# Side-chain swaps in a nanobody against a phosphate transporter binding protein

A helix that exposes aromatic and aliphatic side chains beside a lysine poses a mixed chemical problem: a binder has to shield the oily surface from water while accommodating the charge and the backbone of a nearby strand. The site studied here, on the phosphate ABC transporter substrate-binding protein from Nitrospirota, was of this kind. All structures and outcomes below were predicted by a model, and none was measured.

Target sequence: MLKSALLLMASIAIFWAAPVRAEDIAIIVNGQVDITSISLDDVREIYRGKIQFLAGKRLKPIDQAENQEIRKVFLGEILRMSKSEYTKHWMHLVFLEGTNAPVLRDDSTAVIESVRESEGAIGYVWSSEAVHAKGVKVVSTLHTTAKK

Starting nanobody: QVQLVESGGGSVQAGGSLRLSCVASGDLSSFDVVGWFRQAPGKEREGVAALFVSDGRTYYADSVKGRFTVSLDNAKNTVYLQMNSLKPEDTALYYCAARKFKITGGNVVVDKSYWGQGTQVTVSA

Computed backbone of the complex, before any changes:
């Protein structure tokens, strides 16, 4: 009797809503490069293909896969482009300028690994994911209202 | 398989005009982007103009914007480049190109790419 009532109450109490909070987007570069900060305007122009070099290094922008929520937030808030606009933008640049579209990685773990391995790489991850990432450094932060 | 054959090149004085044509052996409507490239002596090949087949939107290199116009005649399966106000620095071998892209998970990758043999444009001072 009492043990069954306690289990029912514990079951009801266990379903508390996880805290919902906005998370920042961290812009990361290789830990070995001599770059300490990049403005969000410059990040936008890097991912739009207008800025291809910084501090004498050819940049290699890295995108998150389409199924990652961070990509949607990054496109909308930093690039200020829809998915369709971004795709067509890169199609025409690949055609006219011969630049490579940003390299796609499946998730933040793969992005961090790629940035660690290449001195020209630049990527975006949630700030909480950058805190313990070895071999990379944060050069810009976007404060968002989006959920992780 | 698509073959692209350019024509209309030649010599012209600065300030003059030329119209390049590119006739395709295959259906250009199957591509995403068609357009023109050029290669000047001692320089790398550069994009000049692009046209999106689906909606007719056009894009131009900064150096030719306002002077060159790319167009597509679907009935003739022909891409044109109208070149006005020509300058000596426009001297180059001009290539027609067509590309199809593959979009997977948000990744933009060239799937198929076809090039013509080129037509020479020479602009004298």
């Amino acid at each position: 009797m009492l043990k069954s009532a306690l289990l029912l109450m514990a079951s009801i109490a266990i379903f508390w809503a996880a805290p919902v909070r906005a998370e920042d987007i961290a812009i990361i570069v290789n830990g070995q490069v001599d770059i300490t900060s990049i403005s969000l305007d410059d990040v936008r122009e890097i991912y739009r293909g207008k800025i291809q070099f910084l501090a004498g290094k050819r940049l290699k922008p890295i995108d998150q896969a389409e199924n990652q929520e961070i990509r949607k937030v990054f496109l909308g808030e930093i690039l200020r482009m829809s998915k369709s606009e971004y795709t067509k933008h890169w199609m025409h640049l690949v055609f006219l300028e011969g630049t490579n579209a940003p390299v796609l990685r499946d998730d933040s773990t793969a992005v961090i690994e790629s940035v660690r391995e290449s001195e020209g790489a630049i990527g975006y991850v949630w700030s909480s994911e950058a805190v313990h990432a070895k071999g990379v450094k944060v050069v810009s932060t976007l404060h968002t209202t989006a959920k992780k | 398989q698509v073959q692209l054959v350019e024509s209309g090149g030649g010599s012209v004085q600065a300030g003059g005009s030329l119209r390049l044509s590119c006739v395709a052996s295959g259906d250009l409507s199957s591509f995403d982007v068609v357009g023109w490239f050029r290669q000047a002596p001692g320089k790398e090949r550069e994009g000049v103009a692009a046209l999106f087949v689906s909606d007719g939107r056009t894009y131009y290199a900064d150096s030719v914007k306002g002077r060159f116009t790319v167009s597509l005649d679907n009935a003739k399966n022909t891409v044109y480049l109208q070149m006005n106000s020509l300058k000596p620095e426009d001297t180059a071998l001009y290539y027609c190109a067509a590309r199809k892209f593959k979009i997977t998970g948000g990744n933009v990758v060239v799937d198929k790419s076809y090039w013509g043999q080129g037509t020479q444009v020479t602009v004298s001072a």

Residues were numbered sequentially along each chain, without an antibody numbering scheme. The starting nanobody covered the target helix from Thr87 to Leu96 with its three binding loops (CDR1 to CDR3) and part of its framework. Each set of swaps was made on the best sequence so far, called the working design.

## 1. Positions 55 and 108

Aspartate 55 was changed to glutamate and valine 108 to tryptophan. In CDR2, Asp55 had formed a salt bridge with target Lys88, while Val108 in CDR3 had rested on target Thr87, Trp90 and Met91. The design ranked far lower and was dropped. The model could not place it reliably. The large indole may have crowded the helix, although the longer acid could also have contributed.

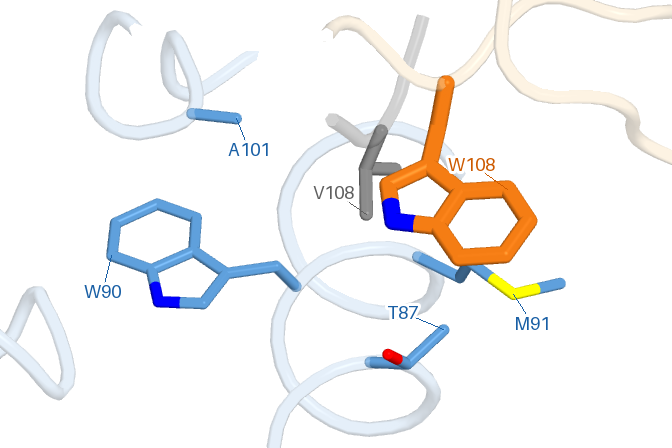
Valine 108 to tryptophan near target Thr87, Trp90 and Met91, with the old side chain gray, the new one orange and the target blue. Only one of the repeated predictions is pictured each time, with dashes for its possible hydrogen bonds; the description keeps to bonds found in a majority of the models.

## 2. Position 106

The swap of glycine 106 to asparagine altered a CDR3 residue whose backbone had hydrogen-bonded to target Glu66 and Arg71. A large predicted loss followed, and glycine stayed. No dependable pose emerged, suggesting that the loop needed glycine's small size or backbone freedom.

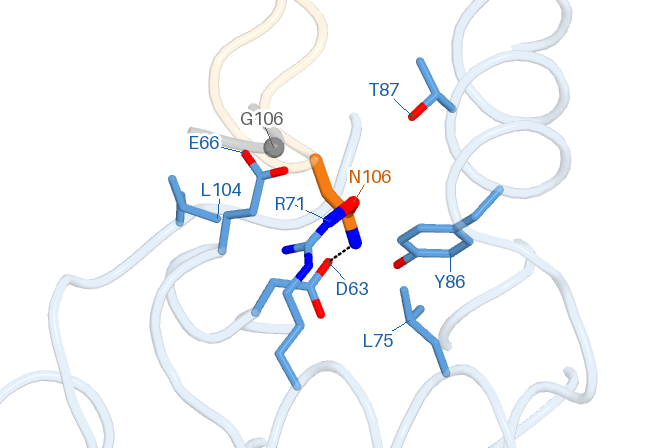
Glycine 106 to asparagine near target Glu66, Arg71 and Leu104.

## 3. Positions 59 and 101

This design combined tyrosine 59 to histidine in CDR2 with phenylalanine 101 to proline in CDR3. The tyrosine had touched target His92, and the phenylalanine target Met91 and Val94. By the model, the design was far less likely to bind, and it was discarded. Its placement was uncertain. Both swaps reduced aromatic surface, and proline may also have distorted the loop.

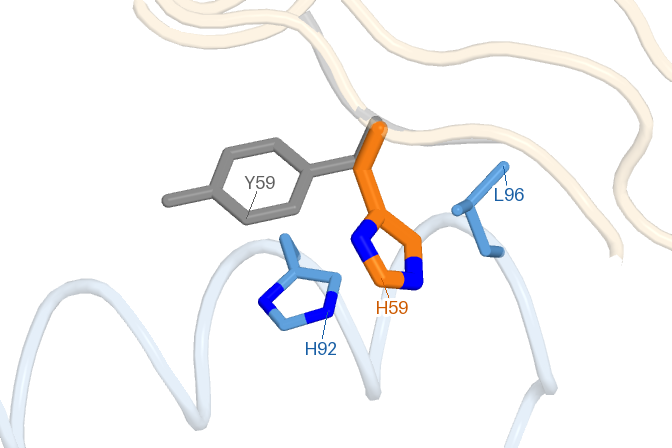
Tyrosine 59 to histidine, overlaid on the earlier design's pose, near target His92 and Leu96.

## 4. Positions 30 and 107

Serine 30 was changed to arginine and asparagine 107 to glycine. Ser30 in CDR1 had made no steady contact, whereas Asn107 in CDR3 had leaned on target Leu104. The design ranked higher and became the working design.

Arg30 found no steady partner, and Gly107 only grazed the target. However, binder Gly105 moved its backbone hydrogen bond from target Glu66 to target Leu104, and binder Phe101 reached target Phe95. Binder Arg99 lost its bond to target Val94, and binder Ile103 left target Met91. Glycine plausibly let CDR3 settle against the strand, though neither swap was tested alone.

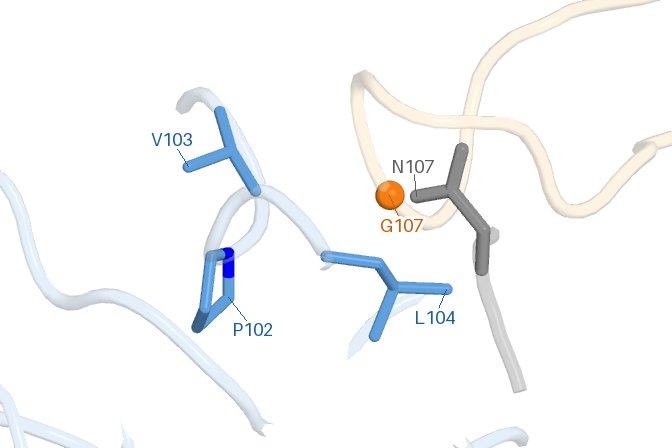
Asparagine 107 to glycine beside target Pro102, Val103 and Leu104.

## 5. Position 52

Changing phenylalanine 52 to tryptophan enlarged a CDR2 ring that had lain against target Lys88, Met91 and His92. The modelled interaction got much weaker, so phenylalanine was retained. The complex had no well-defined pose, perhaps because the fused rings exceeded the available space.

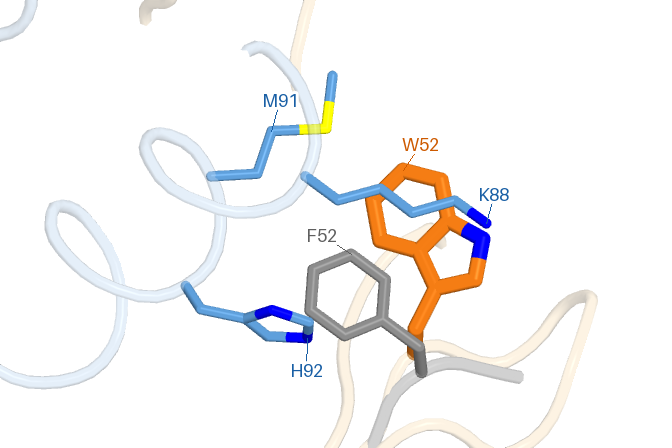
Phenylalanine 52 to tryptophan beside target Lys88, Met91 and His92.

## 6. Position 50

Alanine 50, a CDR2 residue in contact with target Phe95 and Leu96, was changed to tyrosine. The design underperformed badly in silico and was set aside. The model found no convincing arrangement. A methyl group probably left room for the target's side chains that a phenol did not.

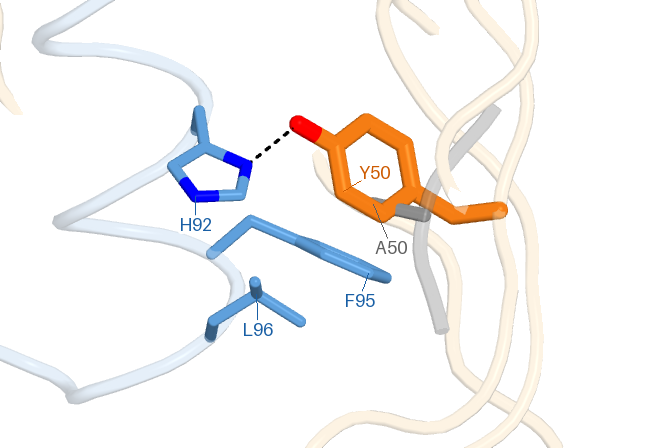
Alanine 50 to tyrosine near target His92, Phe95 and Leu96.

## 7. Positions 52 and 108

The swaps were phenylalanine 52 to methionine and valine 108 to tyrosine. The ring had covered target Lys88, Met91 and His92, and the valine target Trp90 and Met91. The result was a predicted loss, and neither was kept.

Met52 preserved the ring's partners, and Tyr108 added contacts, including hydrogen bonds to target Arg71 and Thr87. Yet framework Gly47 lost its backbone bond to target Leu96, and binder Phe101 left target Phe95. The local additions may have come at the cost of the overall fit.

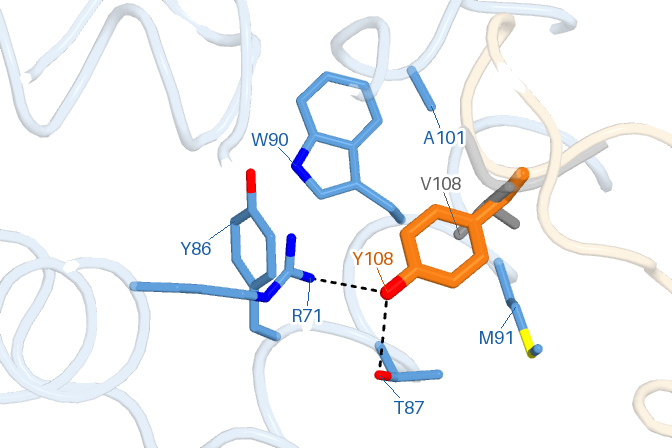
Valine 108 to tyrosine among target Arg71, Thr87, Trp90, Met91 and Ala101.

## 8. Positions 54 and 105

Serine 54 was changed to tryptophan and glycine 105 to glutamate. Ser54 in CDR2 had hydrogen-bonded to target Lys88, and Gly105 to the backbone of target Leu104. Ranking far lower, the design was dropped. Trp54 made no steady contact, while Glu105 kept the backbone bond but lay near target Asp106. The lost lysine contact and repulsion between the acids were both plausible causes.

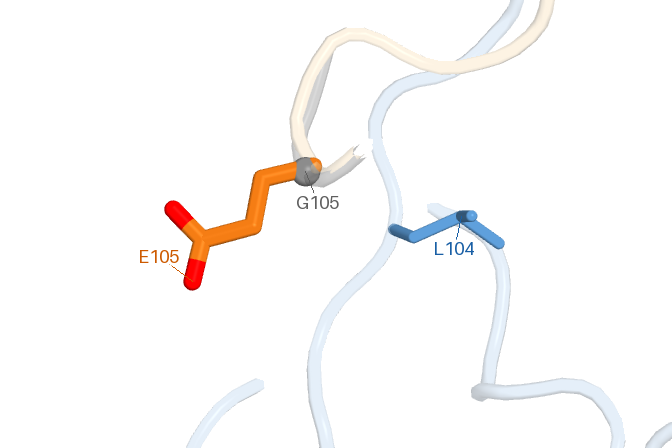
Glycine 105 to glutamate beside target Leu104.

## 9. Position 104

In CDR3, threonine 104, which had only brushed target Leu104, was changed to aspartate. This gave a predicted gain and was carried forward. Asp104 touched the same leucine just as lightly, so the contacts did not explain the result.

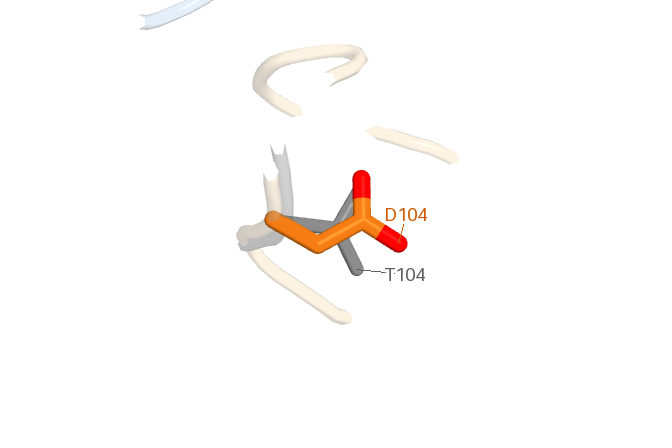
Threonine 104 to aspartate, with no target residue near enough to be drawn.

## 10. Positions 35 and 106

This design paired glycine 35 to isoleucine in CDR1 with glycine 106 to tryptophan in CDR3. The first had skimmed target Phe95, and the second target Ala101, Pro102 and Val103. The model judged binding far less likely, and both glycines stayed. No reliable pose was obtained. Despite their light contacts, one or both positions may have lacked room for a bulky side chain.

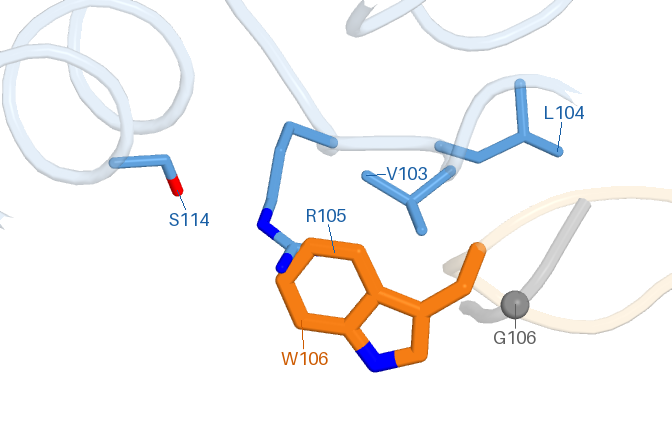
Glycine 106 to tryptophan, overlaid on the earlier design's pose, near target Val103, Leu104 and Arg105.

## 11. Positions 54 and 99

Serine 54 was changed to aspartate and arginine 99 to threonine. The serine had hydrogen-bonded to target Lys88, and the CDR3 arginine had lain against target Phe95. The design outperformed the working design in silico and replaced it.

Asp54 formed a salt bridge with target Lys88, alongside binder Asp55. Thr99 still touched target Phe95, now joined by binder Ala97, and framework Phe37 reached target Leu96. Charge pairing, a closer approach allowed by the shorter threonine, or both could account for the predicted gain.

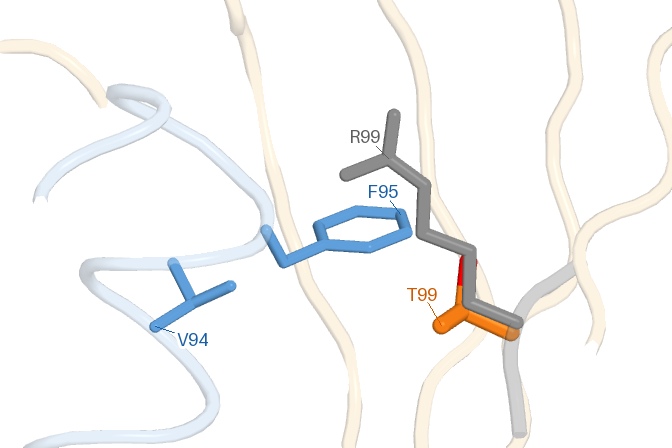
Arginine 99 to threonine beside target Val94 and Phe95.

## 12. Positions 99 and 104

The swaps were threonine 99 to arginine and aspartate 104 to threonine. Thr99 had rested on target Phe95, and Asp104 had grazed target Leu104. The modelled interaction got weaker, leaving the working design unchanged. Both positions kept their partners, but binder Phe37 lost target Leu96. Arginine may have held the helix away, although removing Asp104, favored in design 9, could also explain the result.

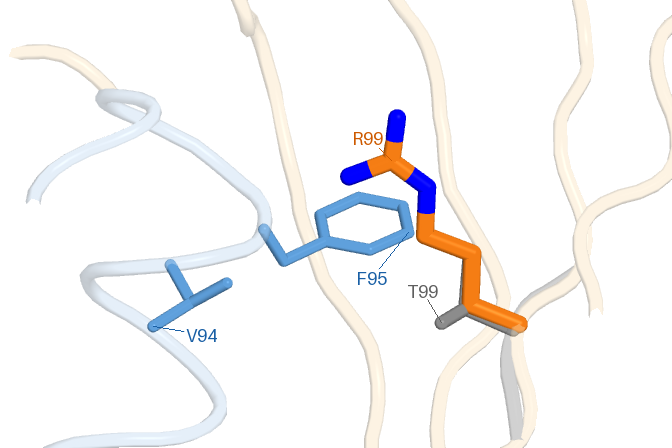
Threonine 99 to arginine beside target Val94 and Phe95.

## 13. Positions 52 and 55

Phenylalanine 52 was changed to glutamate and aspartate 55 to tyrosine. The ring had spanned target Lys88, Met91 and His92, and the acid had paired with that lysine. The design ranked lower and was not kept. Both new residues touched only the lysine, without a salt bridge, while binder Val33 gained target Met91. An acid and a ring were apparently not interchangeable between these positions.

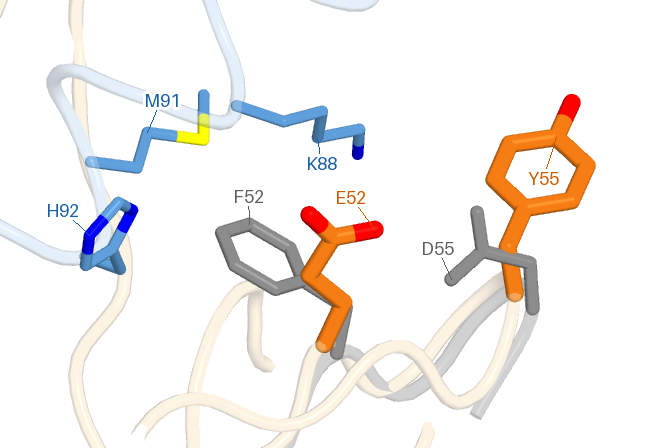
Phenylalanine 52 to glutamate and aspartate 55 to tyrosine near target Lys88, Met91 and His92.

## 14. Positions 34 and 54

This design combined valine 34 to methionine with aspartate 54 to tyrosine. Val34 in CDR1 had scarcely reached target Phe95, and Asp54 had formed a salt bridge with target Lys88. A predicted loss ruled the pair out.

Met34 remained marginal, and Tyr54 had no steady partner. The binder's backbone bonds to target Leu96 and Leu104 disappeared, as did the contact of binder Phe101 with target Phe95, while CDR3 gained contacts with target Glu66, Thr87 and Met91. The missing salt bridge and this rearrangement may both have mattered.

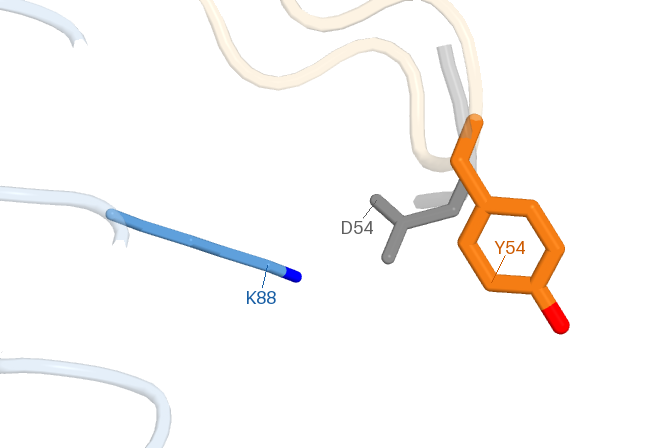
Aspartate 54 to tyrosine near target Lys88.

## 15. Positions 52 and 97

Phenylalanine 52 was changed to arginine and alanine 97 to isoleucine. Phe52 had contacted target Lys88, Met91 and His92, and Ala97 in CDR3 target Phe95. The modelled interaction got far weaker, and the design was discarded. Ile97 kept its partner, but Arg52 touched only the lysine, and binder Asp55 lost its salt bridge. Arginine may have disturbed the charge pairing as well as uncovering the helix, though isoleucine's share was unresolved.

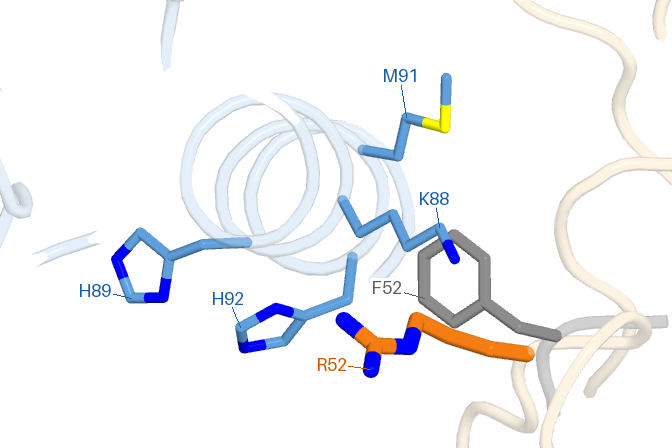
Phenylalanine 52 to arginine beside target Lys88, Met91 and His92.

## 16. Positions 33 and 59

The swaps were valine 33 to tryptophan in CDR1 and tyrosine 59 to leucine. The old residues had touched target Phe95 and His92, respectively. The design underperformed by a wide margin in silico and was dropped. Leu59 kept its partner, and Trp33 covered target Phe95 and Leu96, but binder Ala50 lost both and binder Gly47 lost its backbone bond. The indole may have wedged the helix away from the nanobody.

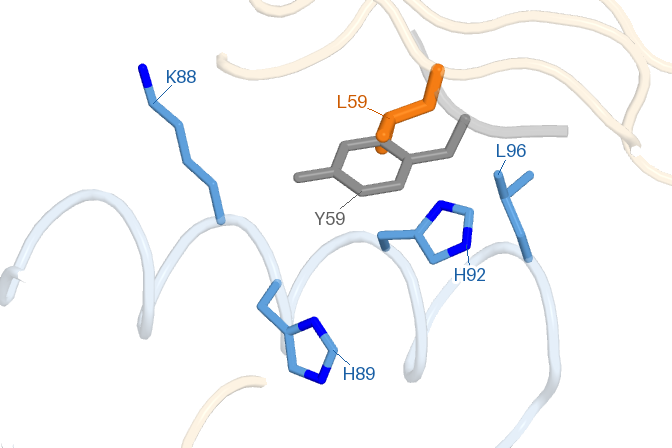
Tyrosine 59 to leucine near target His92 and Leu96.

## 17. Positions 54 and 107

Aspartate 54 was changed to serine and glycine 107 to asparagine. The acid had paired with target Lys88, and the glycine had brushed target Pro102, Val103 and Leu104. By the model, this design was less likely to bind, so the working design stood.

Ser54 hardly reached the lysine, and Asn107 leaned on target Leu104. Binder Gly105 returned its backbone bond to target Glu66, and binder Phe101 left target Phe95. These changes reversed those of design 4 with Arg30 still present, suggesting that position 107 governed the loop's placement, although the lost salt bridge may also have lowered the ranking.

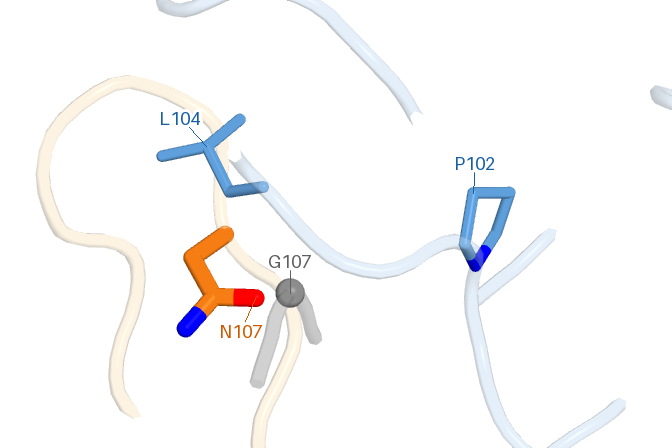
Glycine 107 to asparagine beside target Pro102 and Leu104.

## The resulting nanobody

Design 11 was the best overall and ranked far higher than the start. It carried serine 30 to arginine, serine 54 to aspartate, arginine 99 to threonine, threonine 104 to aspartate and asparagine 107 to glycine. Its interface was predicted with confidence.

Final sequence: QVQLVESGGGSVQAGGSLRLSCVASGDLSRFDVVGWFRQAPGKEREGVAALFVDDGRTYYADSVKGRFTVSLDNAKNTVYLQMNSLKPEDTALYYCAATKFKIDGGGVVVDKSYWGQGTQVTVSA

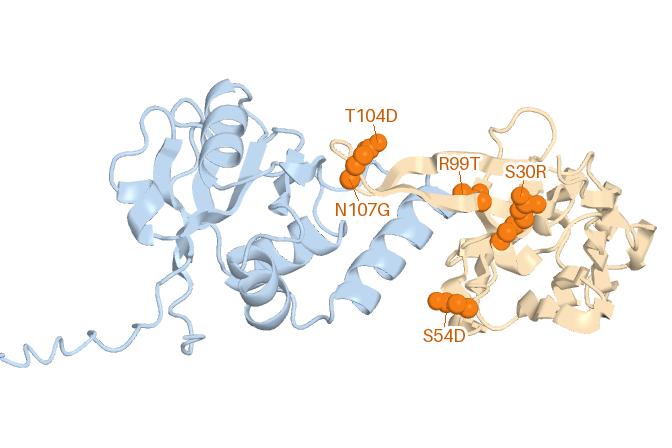
The whole final complex, with the target pale blue, the binder pale orange and the side chains that differ from the start as orange spheres.

## What the predictions favored

The predictions favored a close-fitting, largely nonpolar seat for target Phe95 and Leu96. Compact binder residues Val33, Ala50, Ala97 and Thr99 formed it with framework Phe37 and a backbone hydrogen bond from Gly47. Binder Phe52, Tyr59, Phe101 and Val108 covered the adjoining helix with single aromatic rings and a small branched chain. Acids at binder positions 54 and 55 suited target Lys88. In CDR3, the model preferred glycines at 105 to 107, with Gly105 bonded to the backbone of target Leu104, and an aspartate at 104 for reasons the contacts did not reveal.

The predictions argued against adding bulk at small interface positions, replacing binder Phe52, giving up the acids beside target Lys88, or placing an acid near target Asp106, although much of this evidence came from paired swaps. Every design that introduced a tryptophan ranked far lower. Extra contacts from a larger side chain brought no predicted gain when the fit around target Phe95 and Leu96 was disturbed.